Q: What stands out on the face this binder has to cover? The target is an Hsp20/alpha crystallin family protein from Cytophagales, and one lysine catches my eye, a positive charge with a valine and an isoleucine for close neighbours. Here are the two chains.
Target sequence: MNTLNGGTSEPLVRLQKFPTYHEVKIRVPGIDVENIKVEIDNNQLMIYYLIPIKSKVKSIKFPRILYNKEIPYYVDVHNIVANEEETSLVVHLPFNELSNGYHRDISLTGE
Starting binder sequence: SSLTEEELDKLIEEAEAIMKKYMEKMRKLGSDDDFDDDEKYKPILKEYRRAISKIIKKIEDADN

The two are predicted to dock like this:
């Protein structure tokens, strides 16, 4: 499709809810999916890639953040996975087994 | 012209402060009902990237 990503250099970030999982889909024009980092630390999911900064003084790589949010209590952190689909990184955030009975409009902790 | 290491470090500190500010804005969008609210999330991400790009360009232009 020659019109996809036509002329834009902005990353494409799509966040979608599904009945049993959340999905984060990211495409960064000009960046291979293998160079996009997905990290979980302190119950936060962060997705970024490193931008080399051209400097004669020293070698610098700076993170360009694409996503940074706390992981919802109803997500099974141990089963979060990231896969490449064509030119996109797709992160799958499955709900834990018990959340199907505990997920409600009021946000409850302590699954 | 070229940046000194001290001048470069100050610009990197400025970029880090901006990164921290926008990471907090992204985090504060809530973890429940706001997950897929593109109208709230995407402008923050775009503003962050523009602010960072300005500093990176400033560093790169100063070394040329």
């Amino acid at each position: 499709m020659n019109t996809l990503n036509g002329g834009t250099s902005e990353p494409l970030v799509r966040l979608q809810k599904f009945p049993t999982y959340h999905e984060v889909k990211i495409r960064v024009p000009g960046i291979d999916v293998e160079n996009i980092k997905v990290e979980i630390d302190n119950n936060q999911l962060m997705i970024y890639y490193l931008i080399p900064i051209k400097s004669k003084v020293k070698s610098i790589k700076f993170p360009r953040i694409l996503y940074n949010k706390e992981i919802p209590y109803y997500v099974d952190v141990h089963n979060i996975v990231a896969n490449e689909e064509e030119t996109s990184l797709v992160v799958h955030l499955p709900f834990n087994e018990l959340s199907n009975g505990y997920h409600r409009d009021i946000s409850l902790t302590g699954e | 012209s070229s940046l000194t290491e001290e001048e470069l470090d100050k610009l990197i500190e400025e970029a880090e402060a901006i990164m921290k500010k926008y990471m907090e804005k992204m985090r504060k969008l809530g973890s429940d009902d706001d997950f897929d609210d593109d109208e709230k999330y995407k402008p923050i991400l775009k503003e962050y990237r523009r602010a960072i790009s300005k500093i990176i360009k400033k560093i790169e232009d100063a070394d040329n």

A: That lysine is the target's Lys58. In the starting model, Glu5 and Asp9 on the binder's first helix both form salt bridges with it. Further along, the two helices cover a greasy stretch that includes the target's Ile53, Ile60, Phe62 and Ile65, while the loop between them places Phe35 on Leu15, His22 and Val24. Everything here is computed, not measured: each structure is a model, and each effect comes from comparing a prediction model's interface scores with and without the swap.

Q: The first step is a single swap on the second helix, arginine 49 to histidine. What happens?

A: The modelled interaction gets stronger, so His49 joins the baseline. Arg49 has a salt bridge with the target's Glu10 but also sits close to the target's Arg64, a like charge. His49 gives up the bridge, packs on Pro11 and Arg64, and hydrogen-bonds to the backbone of Ile65. Relief from the clash of charges probably helps.

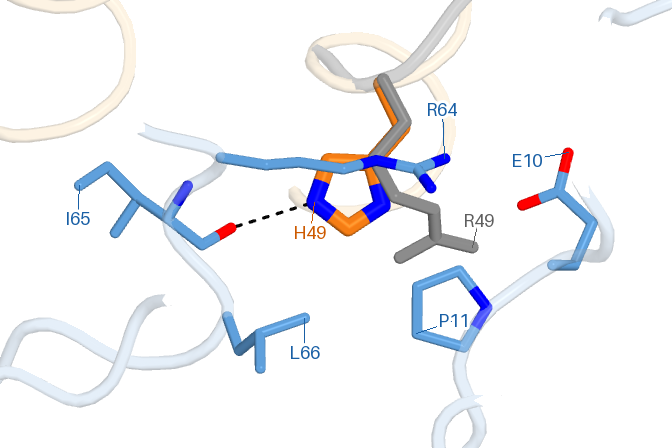
Arginine 49 to histidine beside the target's Glu10, Pro11, Arg64 and Ile65, with the old side chain gray, the new one orange and the target's residues blue. Each close-up shows one of several predicted models, with close polar atoms joined by dashes; the text goes by what most predictions agree on, which may be fewer bonds.

Q: Next, two swaps together: alanine 15 to leucine on the first helix, and lysine 42 to tyrosine at the start of the second. Does the added bulk pay?

A: It leaves the modelled interaction essentially unchanged, and the baseline stays put. Leu15 packs on the target's Phe62, just as Ala15 does. Lys42 sits near the target's Arg14, whereas Tyr42 packs on Pro11 and Leu12 and hydrogen-bonds to the backbone of Pro11. Elsewhere, Glu16 loses Phe62 and Tyr41 loses a hydrogen bond to the backbone of Leu66, which may offset the gains.

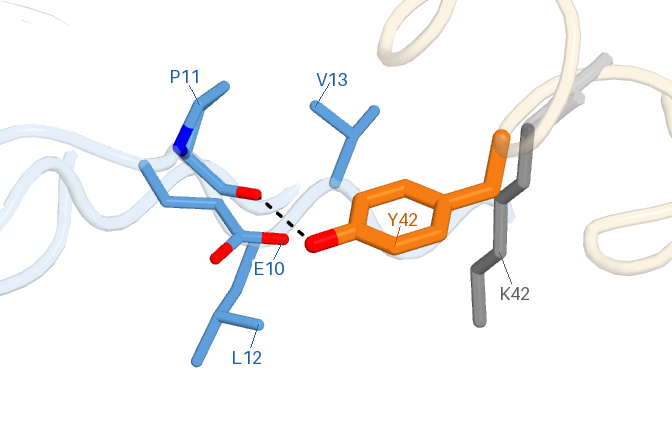
Lysine 42 to tyrosine near the target's Pro11 and Leu12.

Q: Now three at once: glutamate 5 to lysine, aspartate 36 to glutamine in the loop, and glutamate 60 to isoleucine near the binder's far end.

A: Here the modelled interaction gets weaker, and none of the three is kept. Lys5 still packs on the target's Val57 but loses the salt bridge with Lys58, as expected when a positive charge replaces a negative one. Gln36 loses its packing on Gln16 and Lys17, and Ile60 loses Lys54 along with a hydrogen bond to that residue's backbone. The step can't say which loss matters most.

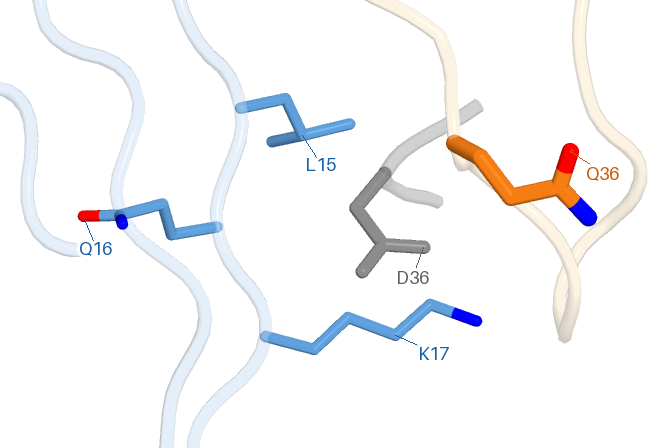
Aspartate 36 to glutamine near the target's Gln16 and Lys17.

Q: The following step stays on the first helix: glutamate 5 to asparagine, leucine 8 to tyrosine and alanine 15 to isoleucine. Could a larger side chain at 8 carry it?

A: No, the prediction is again for weaker binding, and the baseline is unchanged. Tyr8 does spread further, adding the target's Ser55 to Val57, Lys58 and Ile60. But uncharged Asn5 has no salt bridge with Lys58 and only grazes Val57, while Ile15 loses Phe62. Those losses seem to outweigh the wider packing, though the swaps aren't separated.

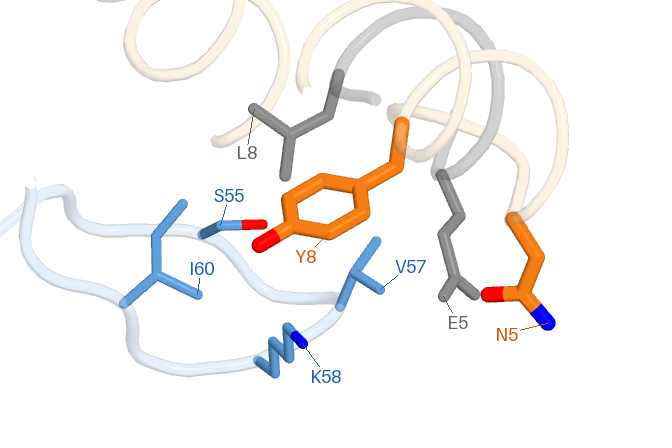
Leucine 8 to tyrosine and glutamate 5 to asparagine around the target's Ser55, Val57, Lys58 and Ile60.

Q: What about polar character in several places: glutamate 5 to histidine, methionine 26 to lysine, and leucine 45 to tyrosine?

A: The modelled interaction gets much weaker, so all three are dropped. The binder's whole pose shifts. His5 keeps Val57 but not the bridge to Lys58. Lys26 gains a hydrogen bond to the backbone of the target's Asn68 and loses its packing on Ile65. Leu45 packs on Val13 and Leu66, while Tyr45 only grazes Ile65 and Leu66. With everything moving, no single swap can be blamed.

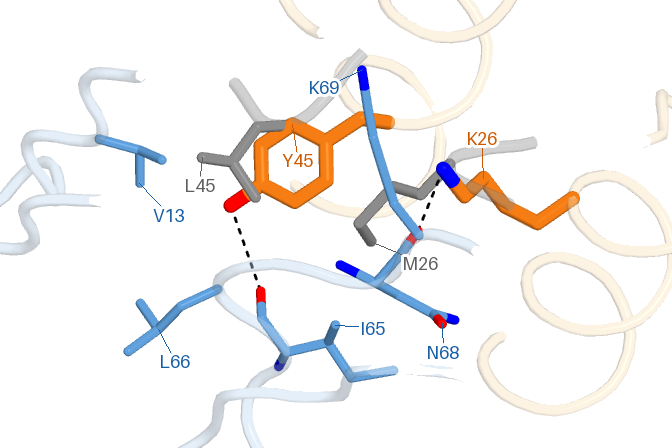
Leucine 45 to tyrosine and methionine 26 to lysine near the target's Val13, Ile65, Leu66 and Asn68.

Q: Two greasy-for-greasy swaps come next, isoleucine 12 to phenylalanine on the first helix and isoleucine 56 to leucine on the second. Surely that's gentle?

A: Not in the model, where the interaction becomes much weaker and the baseline holds. Phe12 actually gains the target's Ile53 while keeping Ile60. Leu56, however, has only faint contact with Ile51 and Ile53, where Ile56 packs firmly, and nearby Leu8 loses Val57 and Ile60. Perhaps the changed sizes disturb a close fit, but the pair is tested only together.

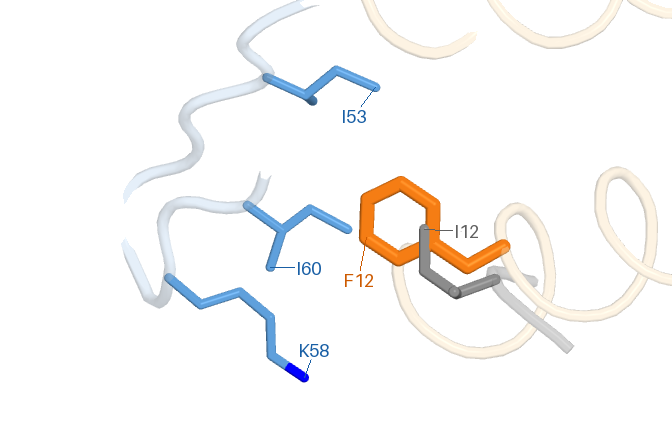
Isoleucine 12 to phenylalanine against the target's Ile53 and Ile60.

Q: And histidine 49 to valine, paired with isoleucine 59 to asparagine near the end of the second helix?

A: Much weaker again in the prediction, and neither is adopted. The model no longer settles on a trustworthy placement for the binder, so there are no new contacts to read. What's at stake is His49's packing on Pro11 and Arg64, its hydrogen bond to the backbone of Ile65, and Ile59's packing on Ile53. Polar Asn59 suits that greasy contact poorly, but this step doesn't isolate it.

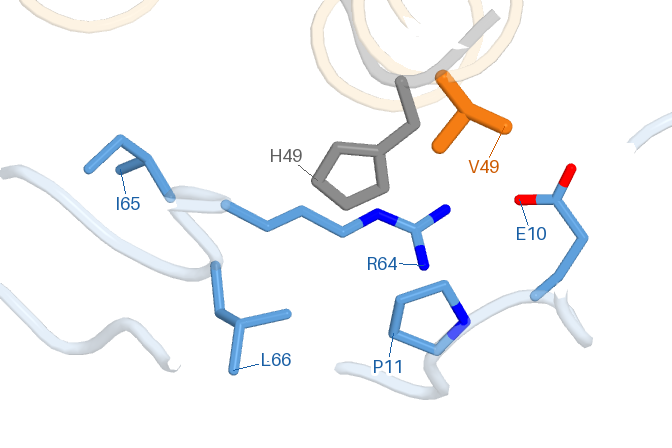
Histidine 49 to valine, laid onto the earlier design's pose near the target's Pro11, Arg64 and Ile65.

Q: Three more: leucine 8 to phenylalanine, phenylalanine 35 to tryptophan in the loop, and aspartate 63 to asparagine at the tail.

A: Together they make the modelled interaction stronger, and all three enter the baseline. Phe8 trades Val57 for Ile53 and Ser55, keeping Lys58 and Ile60. Trp35 still covers Leu15, His22 and Val24, and adds a hydrogen bond to Tyr67 and a backbone one to Lys69. Asn63 hydrogen-bonds to the backbone of Lys54 in place of Lys56's. The larger aromatic surface may help, but credit is shared.

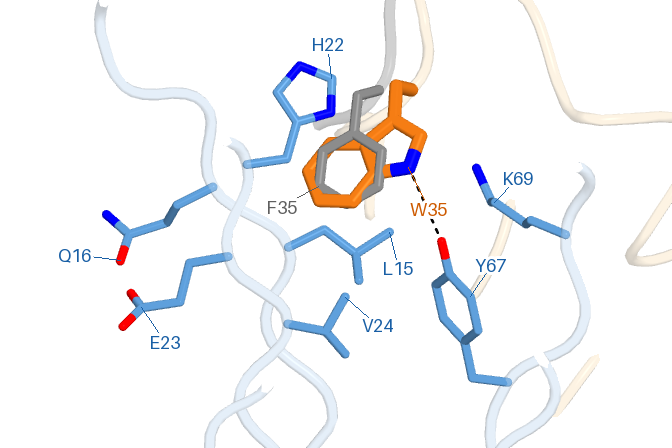
Phenylalanine 35 to tryptophan among the target's Leu15, His22, Val24, Tyr67 and Lys69.

Q: Then let's test one of those alone: tryptophan 35 back to phenylalanine.

A: The modelled strength barely moves, so the baseline keeps Trp35. Phe35 loses the hydrogen bonds to Tyr67 and Lys69 but packs on Leu15, Gln16, Lys17, His22, Glu23 and Val24. Either aromatic seems to serve, and the earlier gain can't be pinned on tryptophan.

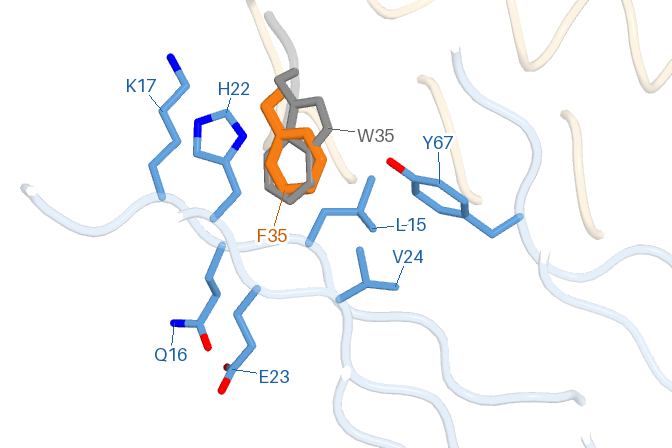
Tryptophan 35 to phenylalanine over the target's Leu15, Lys17, His22 and Val24.

Q: How about a charge in that spot, tryptophan 35 to glutamate, along with histidine 49 to phenylalanine?

A: Surprisingly, the modelled interaction comes out about level, and the baseline stays as it is. Glu35 has no lasting contact with the target, so a broad patch of packing disappears. Phe49 packs on the target's Pro11, Tyr49, Arg64 and Leu66, which may make up for some of it. The contacts don't fully explain the balance.

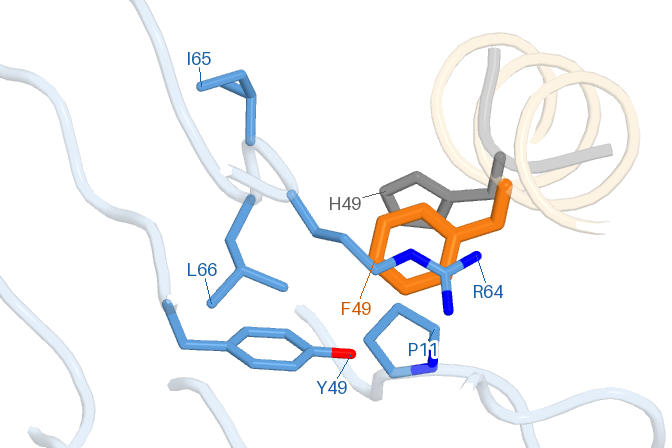
Histidine 49 to phenylalanine near the target's Pro11, Tyr49, Arg64 and Leu66.

Q: Back to the first helix: glutamate 5 to aspartate, phenylalanine 8 to leucine, alanine 15 to methionine. The charge at 5 is kept, at least.

A: Even so, the modelled interaction gets much weaker, and the baseline is untouched. Asp5 loses the bridge to Lys58 and merely grazes Ser55 and Val57; its shorter side chain may not reach. Leu8 keeps Lys58 but drops Ile53, Ser55 and Ile60. Met15 adds Ile53 to Phe62, which doesn't rescue the set.

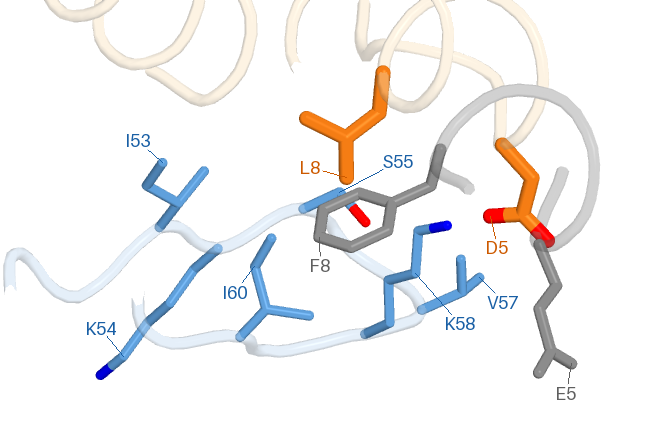
Phenylalanine 8 to leucine and glutamate 5 to aspartate by the target's Ile53, Ser55, Lys58 and Ile60.

Q: Next, aspartate 32 to serine in the loop and serine 53 to glutamine on the second helix.

A: No real change in the modelled interaction, and the baseline carries on. Asp32 packs on the target's Tyr74 and makes a backbone hydrogen bond to Lys17; Ser32 has only a faint touch on Lys69. Position 53 has no steady contact with either side chain. The contacts lost at 32 apparently count for little.

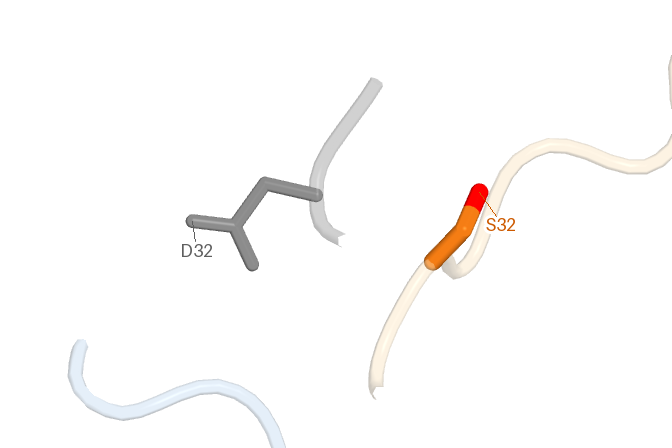
Aspartate 32 to serine, with the old binder laid onto the new pose and no target residue close enough to be drawn.

Q: Isoleucine 12 to lysine, then, with isoleucine 52 to phenylalanine across on the other helix?

A: That pair gives a weaker modelled interaction and is set aside. Ile12 packs on the target's Ile53, Ile60 and Phe62, but Lys12 keeps only Ile60; a charged side chain is a poor match for such greasy company. Phe52 improves on Ile52's slight touch, packing on Ile51, Phe62 and Arg64, yet the step still loses overall.

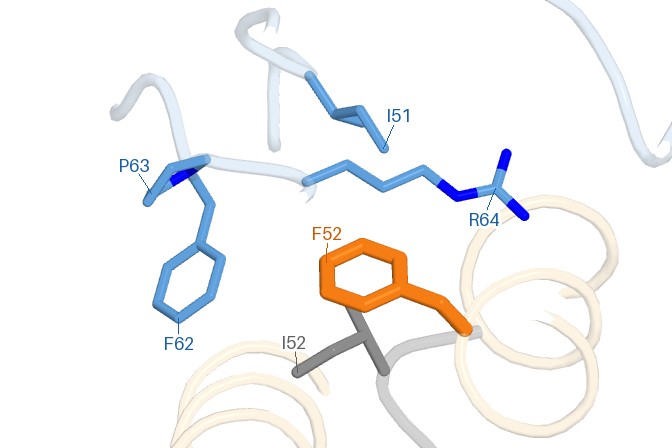
Isoleucine 52 to phenylalanine near the target's Ile51, Phe62 and Arg64.

Q: Here's a polar set: phenylalanine 8 to arginine, aspartate 38 to serine in the loop, and leucine 45 to lysine.

A: The modelled interaction gets much weaker, the pose shifts, and the baseline remains. Arg8 merely brushes Ser55, and the salt bridges from Glu5 and Asp9 to Lys58 both vanish, perhaps because a new positive charge arrives beside that lysine. Lys45 swaps Leu66 for Ile65, and Ser38 loses its light touches. The three effects can't be separated.

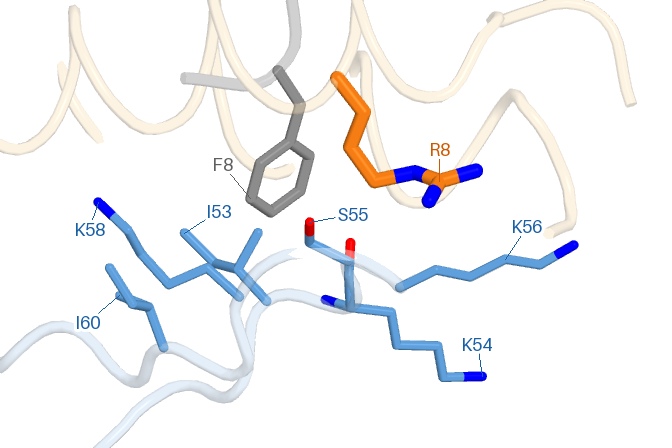
Phenylalanine 8 to arginine near the target's Ile53, Ser55, Lys58 and Ile60.

Q: Now methionine 23 to isoleucine on the first helix, with serine 53 to aspartate on the second.

A: This time the modelled interaction strengthens, and both swaps are carried forward. Ile23 gives up Ile65, Asn68 and a backbone hydrogen bond to Asn68, packing on Met46 instead. Asp53 gains a salt bridge with the target's Arg64 where Ser53 has no steady contact. Opposite charges meeting is the likelier source of the gain, though the swaps arrive together.

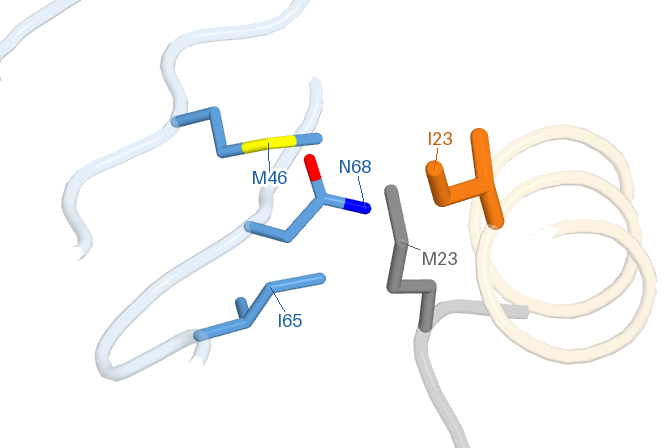
Methionine 23 to isoleucine near the target's Met46, Ile65 and Asn68.

Q: Three on that new baseline: tyrosine 22 to methionine, tyrosine 41 to histidine, isoleucine 52 to threonine.

A: Stronger once more in the model, so all three are kept. Yet the direct contacts hardly improve: Met22 keeps Ile65 and loses Asn68, His41 still packs on Lys69, and Thr52 still packs on Phe62. Around them, Met26 regains Asn68, Leu45 regains Leu66, and Tyr48 hydrogen-bonds to the backbone of Ile65. Why these follow isn't clear from the contacts.

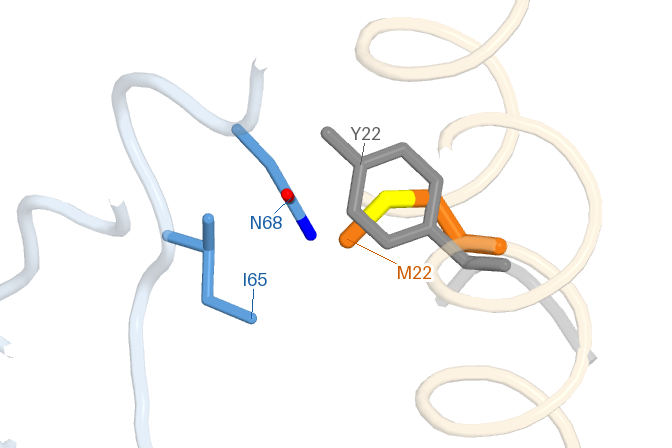
Tyrosine 22 to methionine near the target's Ile65 and Asn68.

Q: Histidine 49 to valine returns, this time by itself. Does it matter?

A: Hardly: the modelled interaction holds steady, and His49 stays in the baseline. Val49 still packs on Arg64 but lacks the hydrogen bond to the backbone of Ile65, which therefore seems dispensable. Since valine is tolerated here, Asn59 becomes the likelier culprit in the earlier pairing, though the baseline has changed since.

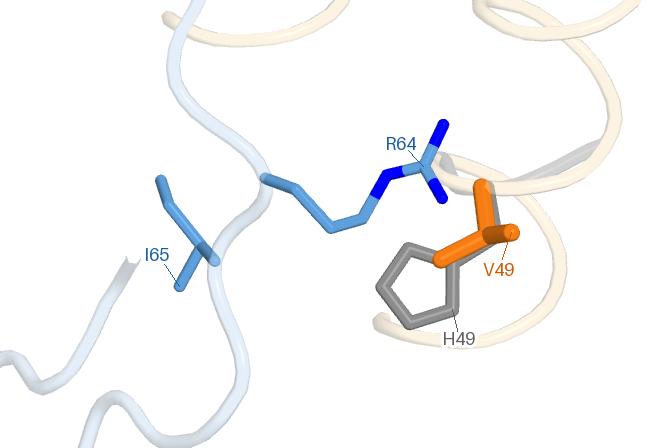
Histidine 49 to valine beside the target's Arg64 and Ile65.

Q: And leucine 45 to tyrosine, also alone?

A: The modelled interaction gets weaker, and Leu45 remains. Tyr45 packs on Leu66 and Tyr67 and hydrogen-bonds to the backbone of Asn68, but loses Ile65. Met26 also loses Asn68, and Trp35 its backbone hydrogen bond to Lys69. The bulkier, more polar side chain probably upsets its surroundings.

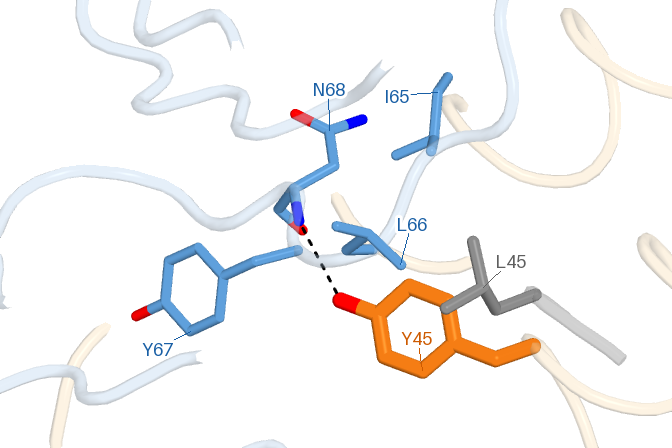
Leucine 45 to tyrosine near the target's Ile65, Leu66, Tyr67 and Asn68.

Q: What do methionine 19 to tryptophan and methionine 22 to tyrosine do together?

A: They weaken the modelled interaction, and the baseline stands. Trp19 keeps Pro63 and Ile65 but loses Phe62. Tyr22 keeps Ile65 and adds a hydrogen bond to Asn68, while Ile23 loses Ile65 and Leu45 loses Leu66. Extra aromatic bulk may crowd this stretch, but the two aren't tested apart.

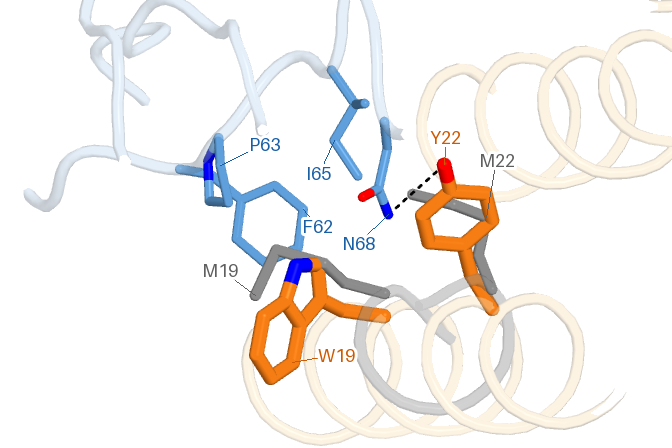
Methionine 19 to tryptophan and methionine 22 to tyrosine near the target's Phe62, Pro63, Ile65 and Asn68.

Q: So which design is the overall best?

A: It's the baseline set by the step that brings in Met22, His41 and Thr52. Its modelled interaction is much stronger than the starting design's.
Best design sequence: SSLTEEEFDKLIEEAEAIMKKMIEKMRKLGSDDDWDDDEKHKPILKEYHRATDKIIKKIEDANN

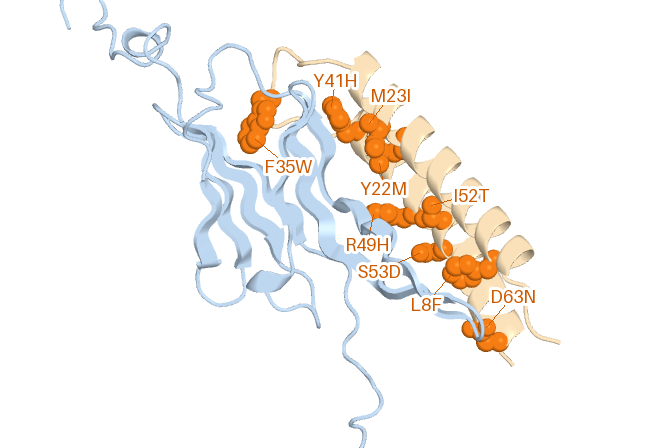
The whole complex, target pale blue and binder pale orange, with the side chains that differ from the start as orange spheres.

Q: What, then, does this target want from a binder?

A: The predictions favor a glutamate at 5, paired with the target's Lys58: lysine, asparagine, histidine and aspartate there all appear in weaker steps, though never alone. Beside it, they favor a large greasy side chain at 8, with phenylalanine the best seen, and isoleucine at 12, facing Ile53 and Ile60. Position 45 wants leucine against Ile65 and Leu66; tyrosine there is weaker even alone. Isoleucines at 56 and 59 suit Ile53, though their replacements are tested only in pairs.

Near Arg64, avoid a positive charge at 49, where histidine and valine do equally well, and consider an acid at 53. In the loop, tryptophan and phenylalanine at 35 are interchangeable, and even glutamate passes in one pairing, so that contact looks helpful rather than proven essential. Above all, the predictions caution against putting polar or charged groups on the greasy strip, and against assuming that more bulk or one more hydrogen bond means a stronger interaction.